Q: The target is a cytosolic protein from Staphylococcus, possibly a single domain of it: MFTGYKKISDLETAYDEERRKLNDKLEQLQEIKHQIKLDCEYSYDCFLYLKNKMDYSQESNVKMTHIINEFNDEMTQRIKNEEMKIERSKDELKREYLKEIEKMGGRE

The starting binder is a nanobody, numbered sequentially along its chain: QLQLVESGGGLVQAGGSMRLSCAASGTVSINLMGWHRQAPGKQRELVAKIGRVSADYDDSVKGRFTISRDNTKNTVYLQMNSLKVEDTAVYYCAALVLDDDVSEYWGQGTQVTVSS

Here is the predicted structure of the unmutated complex.
Amino acid sequence: MFTGYKKISDLETAYDEERRKLNDKLEQLQEIKHQIKLDCEYSYDCFLYLKNKMDYSQESNVKMTHIINEFNDEMTQRIKNEEMKIERSKDELKREYLKEIEKMGGRE
Amino acid sequence: QLQLVESGGGLVQAGGSMRLSCAASGTVSINLMGWHRQAPGKQRELVAKIGRVSADYDDSVKGRFTISRDNTKNTVYLQMNSLKVEDTAVYYCAALVLDDDVSEYWGQGTQVTVSS
């Protein structure tokens, strides 16, 4: 990714840009995570309201809670997996950058 | 790839109403949709966002603006009532998609001008 630069300042700018893009993705994941929490809370509140009006059975309550929890768990795991992938990419990016900085310093 | 197309902007007198629409092209399940705005000389700011069911609003528009979403048409709407001159801005539709990776998509914007 960082080969072909002749100036250290241009290499640093390229690194900062790529690092910023990865951090933006982490922010976007946090926005999604927050919205999933709100969606699950809203869904549970709506179900409790309907349960009180429509005399739902205990069996139905358990099923609906299970559905909401399974959705939350699945989405939480997908977000964690993506966060881990992004953190690994940041580590690889840093290693590639430092390798190229050393090459440019060693050619002095 | 996802394309977002805004429509419904224009000129309106203060106190009036306007409805913005944003249609998403594609088959991708969209996790979060929303509206941002950028007034002349200001930074782009969040106006409202909606997940699958829950909406959230900037304090400056609560009670006046309503966001809604039609998942069968992949379309988000912003109903703007009691419009103020301060609401004058370019309004942008945005979407966040978590698939194999997280991606952010933006429309080209639609001008809303509120005259006194």

A: All structures and binding effects here are computed predictions, with no experimental measurements behind them.

Q: Consider Leu32 to Ile in the binder's CDR1. Does it raise, lower, or preserve predicted binding?

A: It raises it, and the mutation joins the parent sequence. Leucine rests against the target's Glu31 and Gln35. Isoleucine keeps both contacts and adds the target's own Ile32, so branching nearer the backbone may fit this helical surface better.

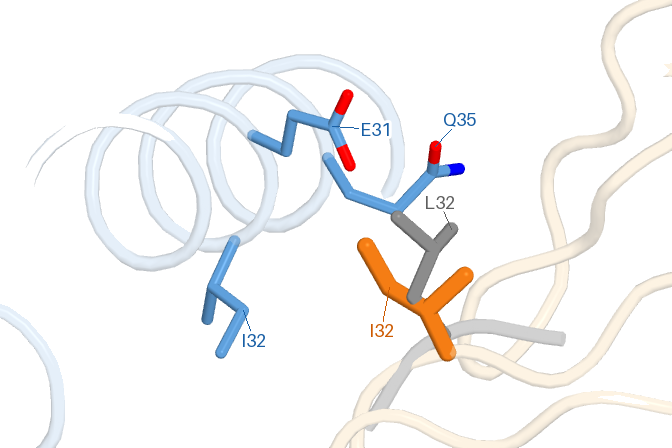
Binder Leu32 to Ile, with the old side chain gray, the new one orange, and target Glu31, Ile32 and Gln35 blue. The close-ups each come from a single predicted structure, whose polar contacts are dashed; only those that persist from model to model count as bonds in the text.

Q: Compared with the parent sequence, does Val53 to Phe in CDR2 improve binding?

A: No, predicted binding declines sharply. Valine lies against target Asp39 and Tyr42 while its backbone hydrogen-bonds to Asp39. The variant has no reliable bound structure, perhaps because a large ring cannot fit where the backbone comes so close.

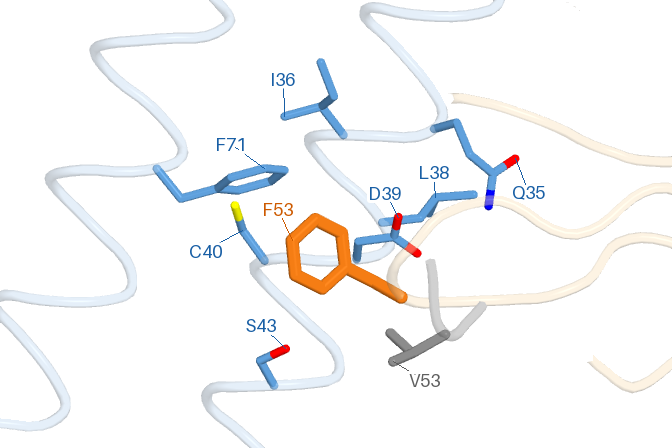
Val53 to Phe, overlaid on the parent's pose, with target residues including Gln35, Asp39 and Phe71.

Q: Does the Leu98 to Phe variant, in CDR3, represent an improvement in binding?

A: No, a large predicted regression. Leucine nestles among target Leu29, Arg78, Ile79 and Glu82, with a backbone hydrogen bond to Arg78. With phenylalanine the binder cannot be placed with confidence. This parent seems to accommodate the ring poorly, though the contacts do not show why.

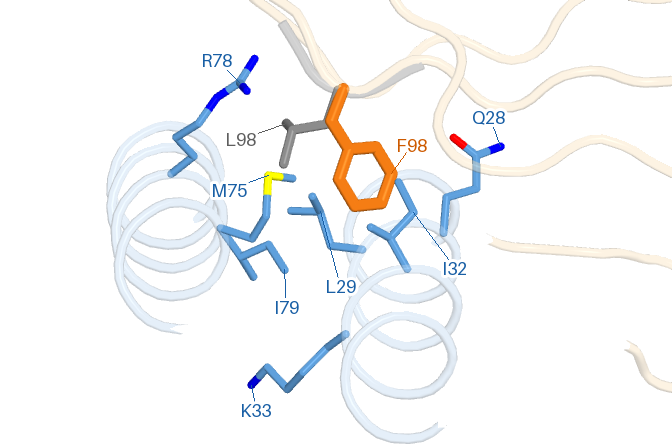
Leu98 to Phe, overlaid on the parent's pose, with target residues including Leu29, Arg78 and Ile79.

Q: Consider Leu98 to Val instead. Does it raise, lower, or preserve binding?

A: It greatly lowers predicted binding, leaving no convincing complex. Valine is also hydrophobic, but it is probably too short to reach target Leu29 and Ile79 as leucine does.

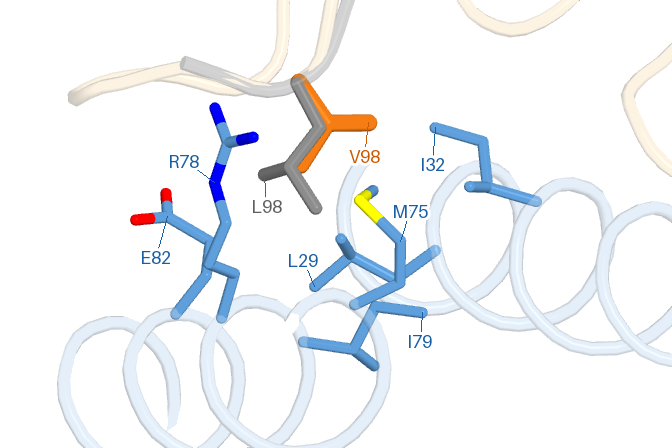
Leu98 to Val, overlaid on the parent's pose, with target residues including Leu29, Ile79 and Glu82.

Q: Against the parent sequence, does Lys49 to Asn in CDR2 improve binding?

A: No, computed binding falls steeply, and the binder's placement becomes uncertain. Lysine only grazes target Gln35, which hardly explains the loss. Its length or positive charge may matter near the target's acidic Glu31.

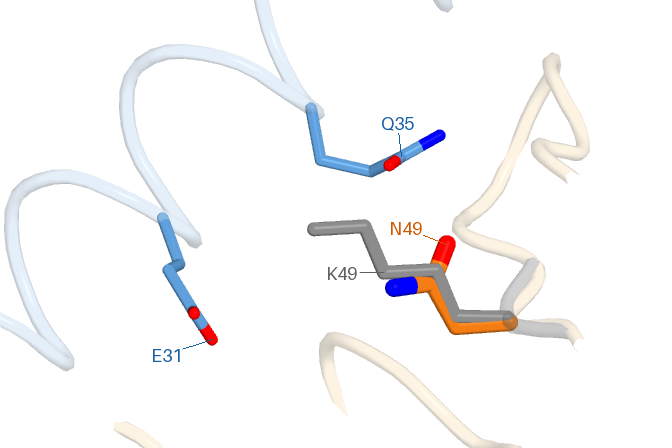
Lys49 to Asn, overlaid on the parent's pose, with target Glu31 and Gln35.

Q: Is the Leu96 to Asn variant, in CDR3, an improvement?

A: No, a large regression is predicted. Leucine covers target Gln28, Glu31 and Ile32, whereas the variant finds no dependable fit. Asparagine is similar in size but polar, and likely a poor partner for Ile32 and the carbon stems of its neighbors.

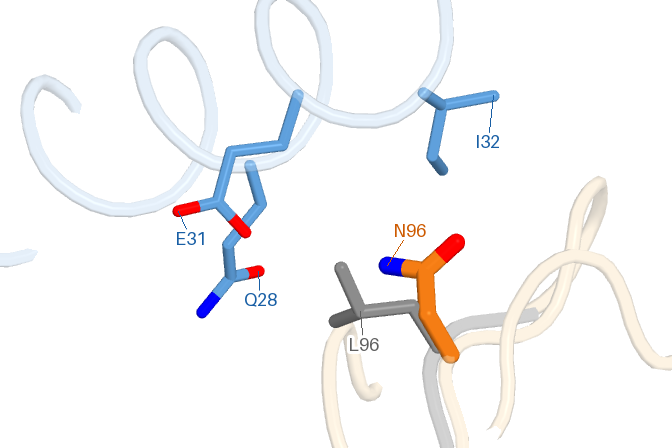
Leu96 to Asn, overlaid on the parent's pose, with target Gln28, Glu31 and Ile32.

Q: Take Asp100 to Glu in CDR3. Does it raise, lower, or preserve binding?

A: It preserves predicted binding, and the parent keeps aspartate. Both residues hydrogen-bond to target Lys85 through the backbone, so side-chain length may matter little. Binder Asp99 gains a backbone hydrogen bond to target Arg78, and binder Glu104 settles against target Gln28, without a net benefit.

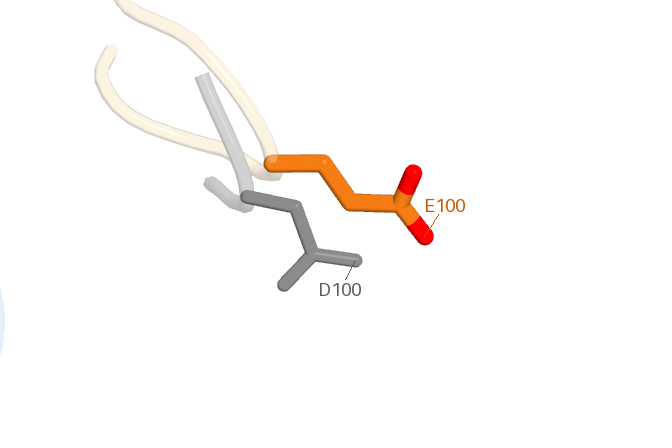
Asp100 to Glu, with no target residue near enough to be drawn.

Q: Compared with the parent sequence, does the Lys49 to Glu version bind better?

A: No, modelled binding declines severely. Lysine's light touch on target Gln35 gives way to no credible complex. Glutamate could repel target Glu31, but neutral asparagine also fares badly, so losing lysine itself may be the main cost.

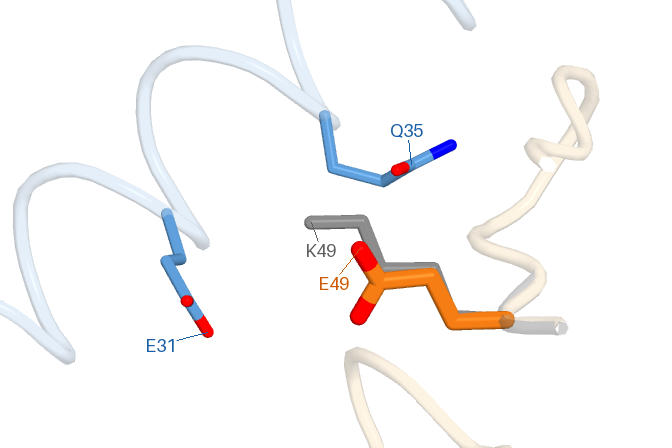
Lys49 to Glu, overlaid on the parent's pose, with target Glu31 and Gln35.

Q: Does Glu104 to Asp, in CDR3, represent an improvement?

A: No, a large predicted regression, with no trustworthy bound structure. In this parent, glutamate merely brushes target Gln28. Aspartate holds the same charge on a shorter side chain, and the contacts do not account for so large an effect.

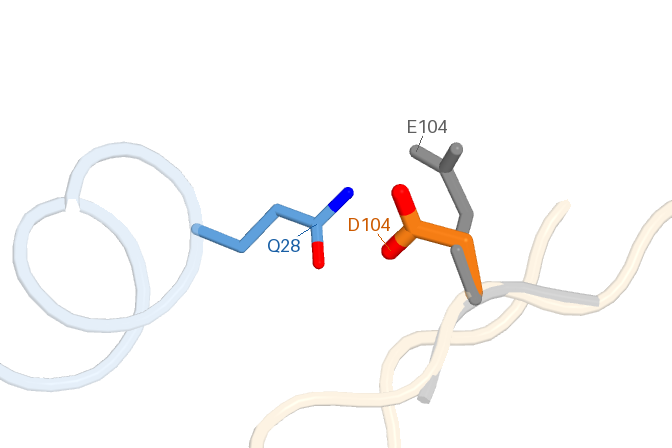
Glu104 to Asp, overlaid on the parent's pose, with target Gln28.

Q: Consider Ile50 to Val in CDR2. Is binding raised, lowered, or preserved?

A: Preserved, by prediction, and isoleucine stays. Either residue only skims target Gln35, so the carbon that is removed probably contributes little to the interface.

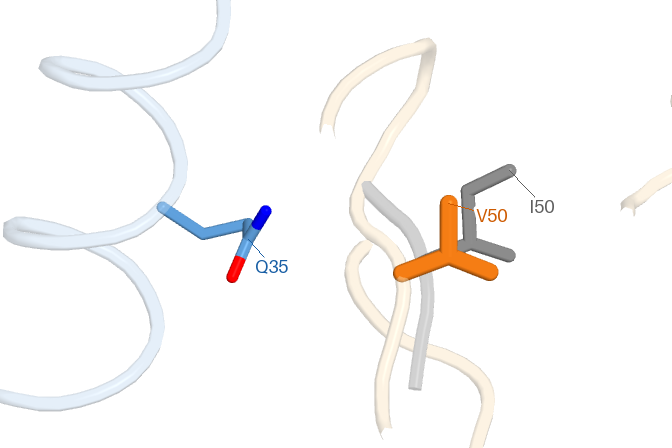
Ile50 to Val, with target Gln35.

Q: Relative to the parent sequence, does Ser54 to Ala in CDR2 improve binding?

A: Yes, predicted binding improves, and alanine is carried forward. Serine's hydroxyl hydrogen-bonds to target Asp39 and the backbone of Leu38. Alanine gives up those bonds but retains the backbone bonds to target Gln35 and Asp39, still sits against Leu38 and Asp39, and now meets Tyr42. Binder Lys49 also gains a salt bridge to target Glu31. A hydroxyl must shed water to enter an interface, so a small nonpolar group may suit this spot better.

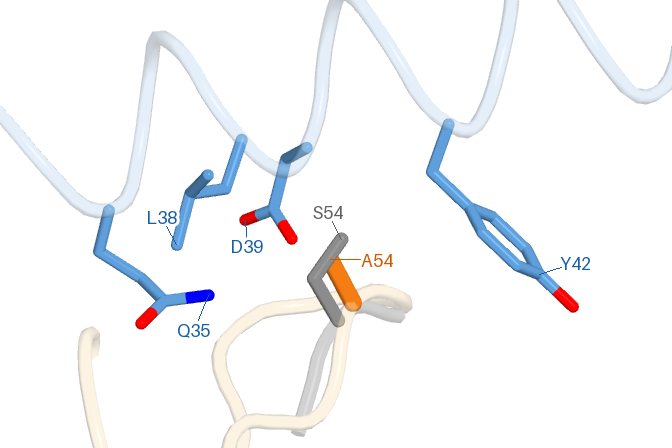
Ser54 to Ala, with target Gln35, Leu38, Asp39 and Tyr42.

Q: Does the Glu104 to Tyr variant represent an improvement?

A: No, a large computed regression. Glutamate has only a marginal contact with target Gln28, yet with tyrosine the binder has no well-defined position. An aromatic ring may suit this polar patch poorly, but the contacts leave the cause open.

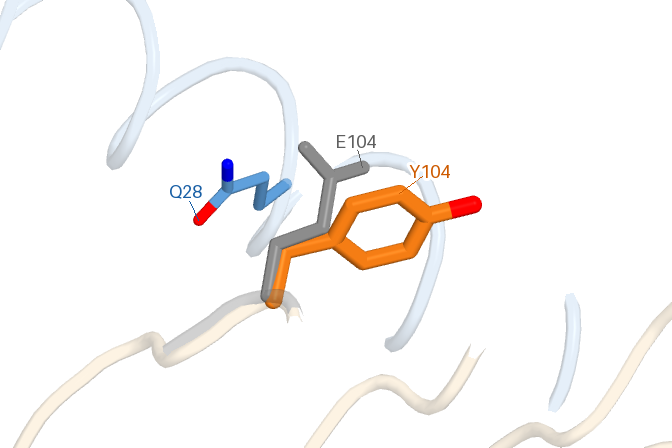
Glu104 to Tyr, overlaid on the parent's pose, with target Gln28.

Q: Consider Glu104 to Arg. Does it raise, lower, or preserve binding?

A: It raises predicted binding and enters the parent sequence. The faint contact with target Gln28 gives way to a salt bridge with target Glu31. Given the results for aspartate and tyrosine, the likely advantage is long reach combined with positive charge, since merely removing the acid is not enough.

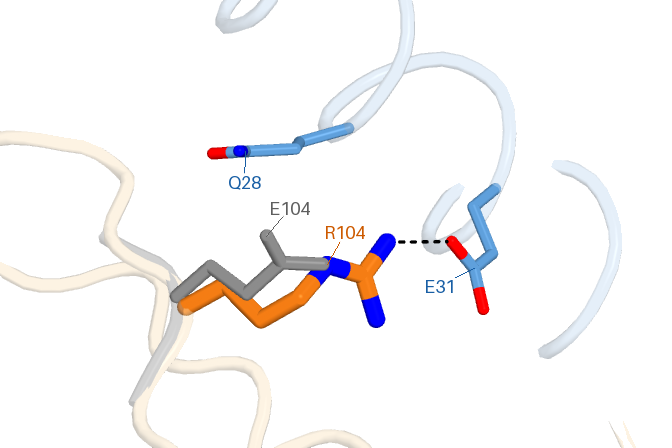
Glu104 to Arg, with target Gln28 and Glu31.

Q: Compared with that parent sequence, does Ser103 to Glu in CDR3 improve binding?

A: No, predicted binding is on a par, so serine remains. It scarcely reaches target Lys25 and Gln28, while glutamate forms a salt bridge with Lys25. The cost of dehydrating and ordering two flexible charged side chains may cancel their attraction.

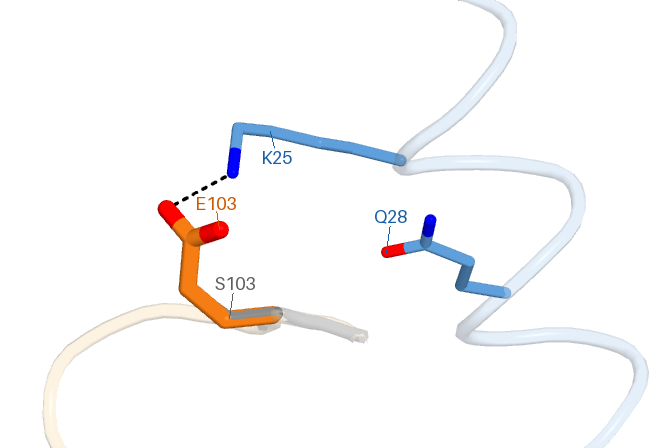
Ser103 to Glu, with target Lys25 and Gln28.

Q: Is the Asn31 to Met variant, in CDR1, an improvement?

A: No, modelled binding is neither better nor worse, and asparagine stays. Methionine extends the existing contact with target Ile32 to Ile36 and Met75, and binder Asp99 gains a backbone hydrogen bond to target Arg78. However, binder Leu98 loses contact with target Leu29 and Glu82, which may offset those gains.

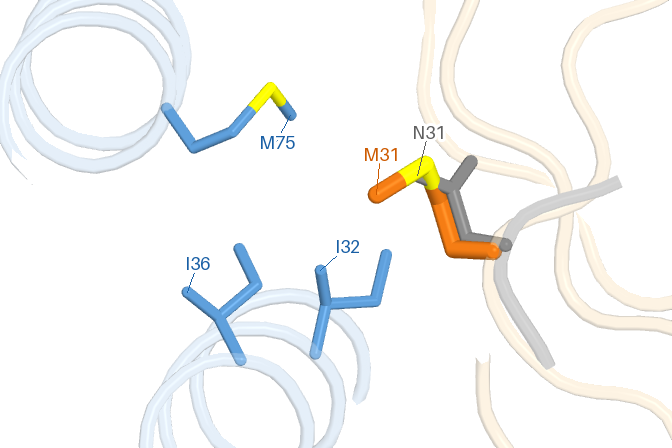
Asn31 to Met, with target Ile32, Ile36 and Met75.

Q: Consider Leu98 to Phe on the present parent sequence. Does it raise, lower, or preserve binding?

A: This time it preserves predicted binding, though leucine is kept. The ring retains leucine's packing partners and adds target Ile32 and Met75, but the residue's backbone bond to target Arg78 is lost. Binder Asp99 makes one instead, and binder Arg104 leans on target Gln28. The parent has acquired Ala54 and Arg104 since the earlier attempt, and together they may steady the interface enough to tolerate the ring.

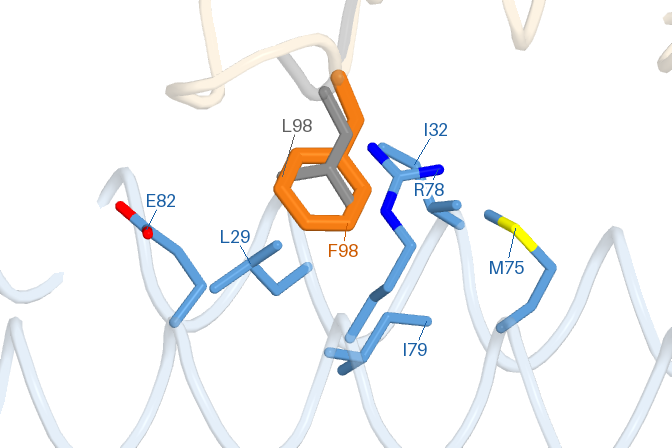
Leu98 to Phe, with target Leu29, Ile32, Met75, Arg78, Ile79 and Glu82.

Q: Against the parent sequence, does Leu96 to Lys improve binding?

A: No, expected binding drops heavily, and no reliable arrangement replaces leucine's contacts with target Gln28, Glu31 and Ile32. Even with Glu31 nearby, lysine fares as badly as asparagine does, suggesting that this position needs a nonpolar side chain.

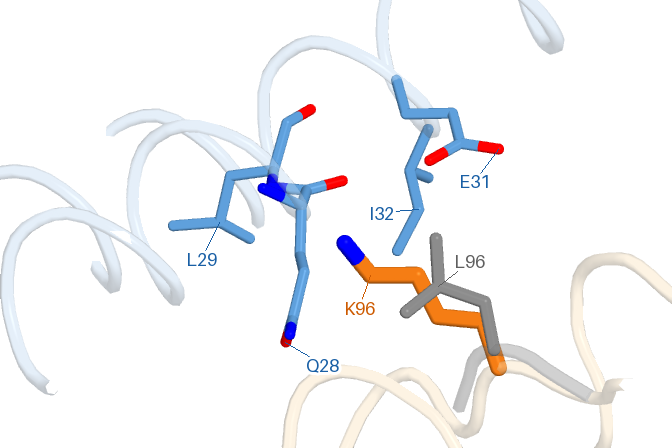
Leu96 to Lys, overlaid on the parent's pose, with target Gln28, Leu29, Glu31 and Ile32.

Q: Does Asp101 to Glu, in CDR3, represent an improvement?

A: No, predicted binding is about the same, and aspartate is retained. It forms a salt bridge with target Lys25 but sits near the like charge of target Glu82. Glutamate hardly engages either, so an attraction and a repulsion may fade together.

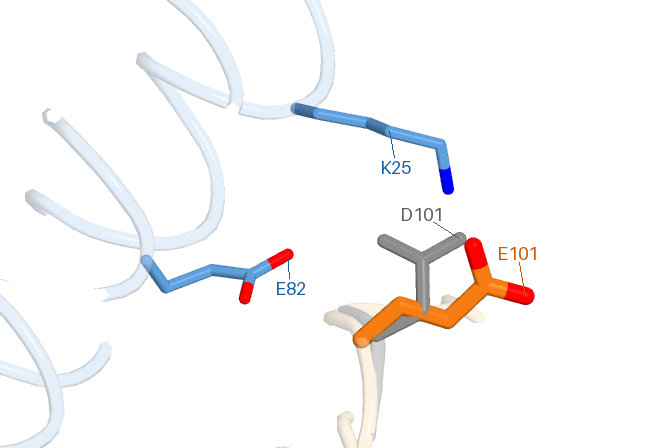
Asp101 to Glu, with target Lys25 and Glu82.

Q: Consider Arg52 to Tyr in CDR2. Does it raise, lower, or preserve binding?

A: It preserves computed binding, and arginine stays. Both residues lie against target Phe71 and hydrogen-bond to target Asp39 through the backbone, which suggests the positive charge is dispensable here.

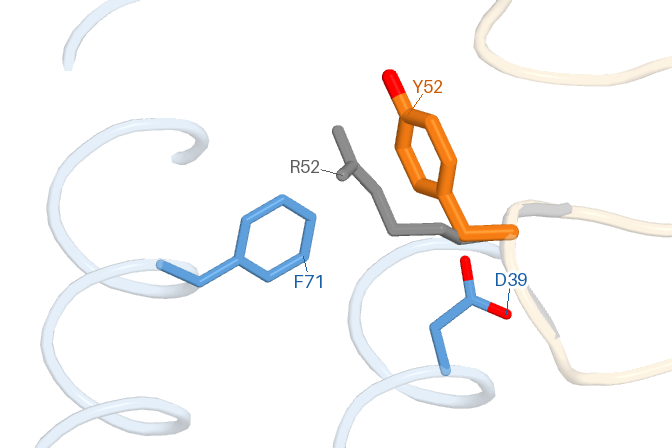
Arg52 to Tyr, with target Asp39 and Phe71.

Q: Which design comes out best overall?

A: The one combining Leu32 to Ile, Ser54 to Ala and Glu104 to Arg. It is predicted to bind far better than the starting nanobody, with moderate confidence in the modelled interface. Its sequence is: QLQLVESGGGLVQAGGSMRLSCAASGTVSINIMGWHRQAPGKQRELVAKIGRVAADYDDSVKGRFTISRDNTKNTVYLQMNSLKVEDTAVYYCAALVLDDDVSRYWGQGTQVTVSS

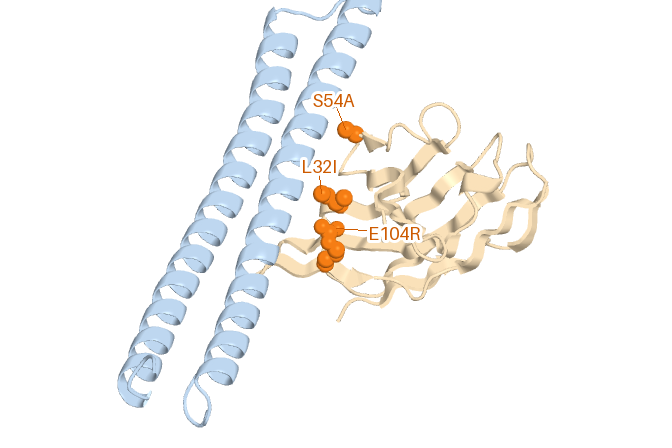
The whole final complex, with the target pale blue, the binder pale orange and the mutated side chains as orange spheres.

Q: What does this target want from a binder?

A: The predictions favor nonpolar side chains against its helices. Binder Ile32 and Leu96 cover the area around target Ile32, and binder Leu98 reaches target Leu29 and Ile79. In CDR2, the backbone of positions 52 to 54 holds target Asp39, with compact Val53 and Ala54 against target Tyr42. They also favor long, positive side chains at binder positions 49 and 104, both paired with target Glu31.

They argue against polar or charged residues at binder position 96, phenylalanine at 53, asparagine or glutamate at 49, and aspartate or tyrosine at 104. At 98, valine is disfavored, and phenylalanine is tolerated only in the later parent. The mutations at 31, 50, 52, 100, 101 and 103 change predicted binding little, even where they add a contact or a salt bridge.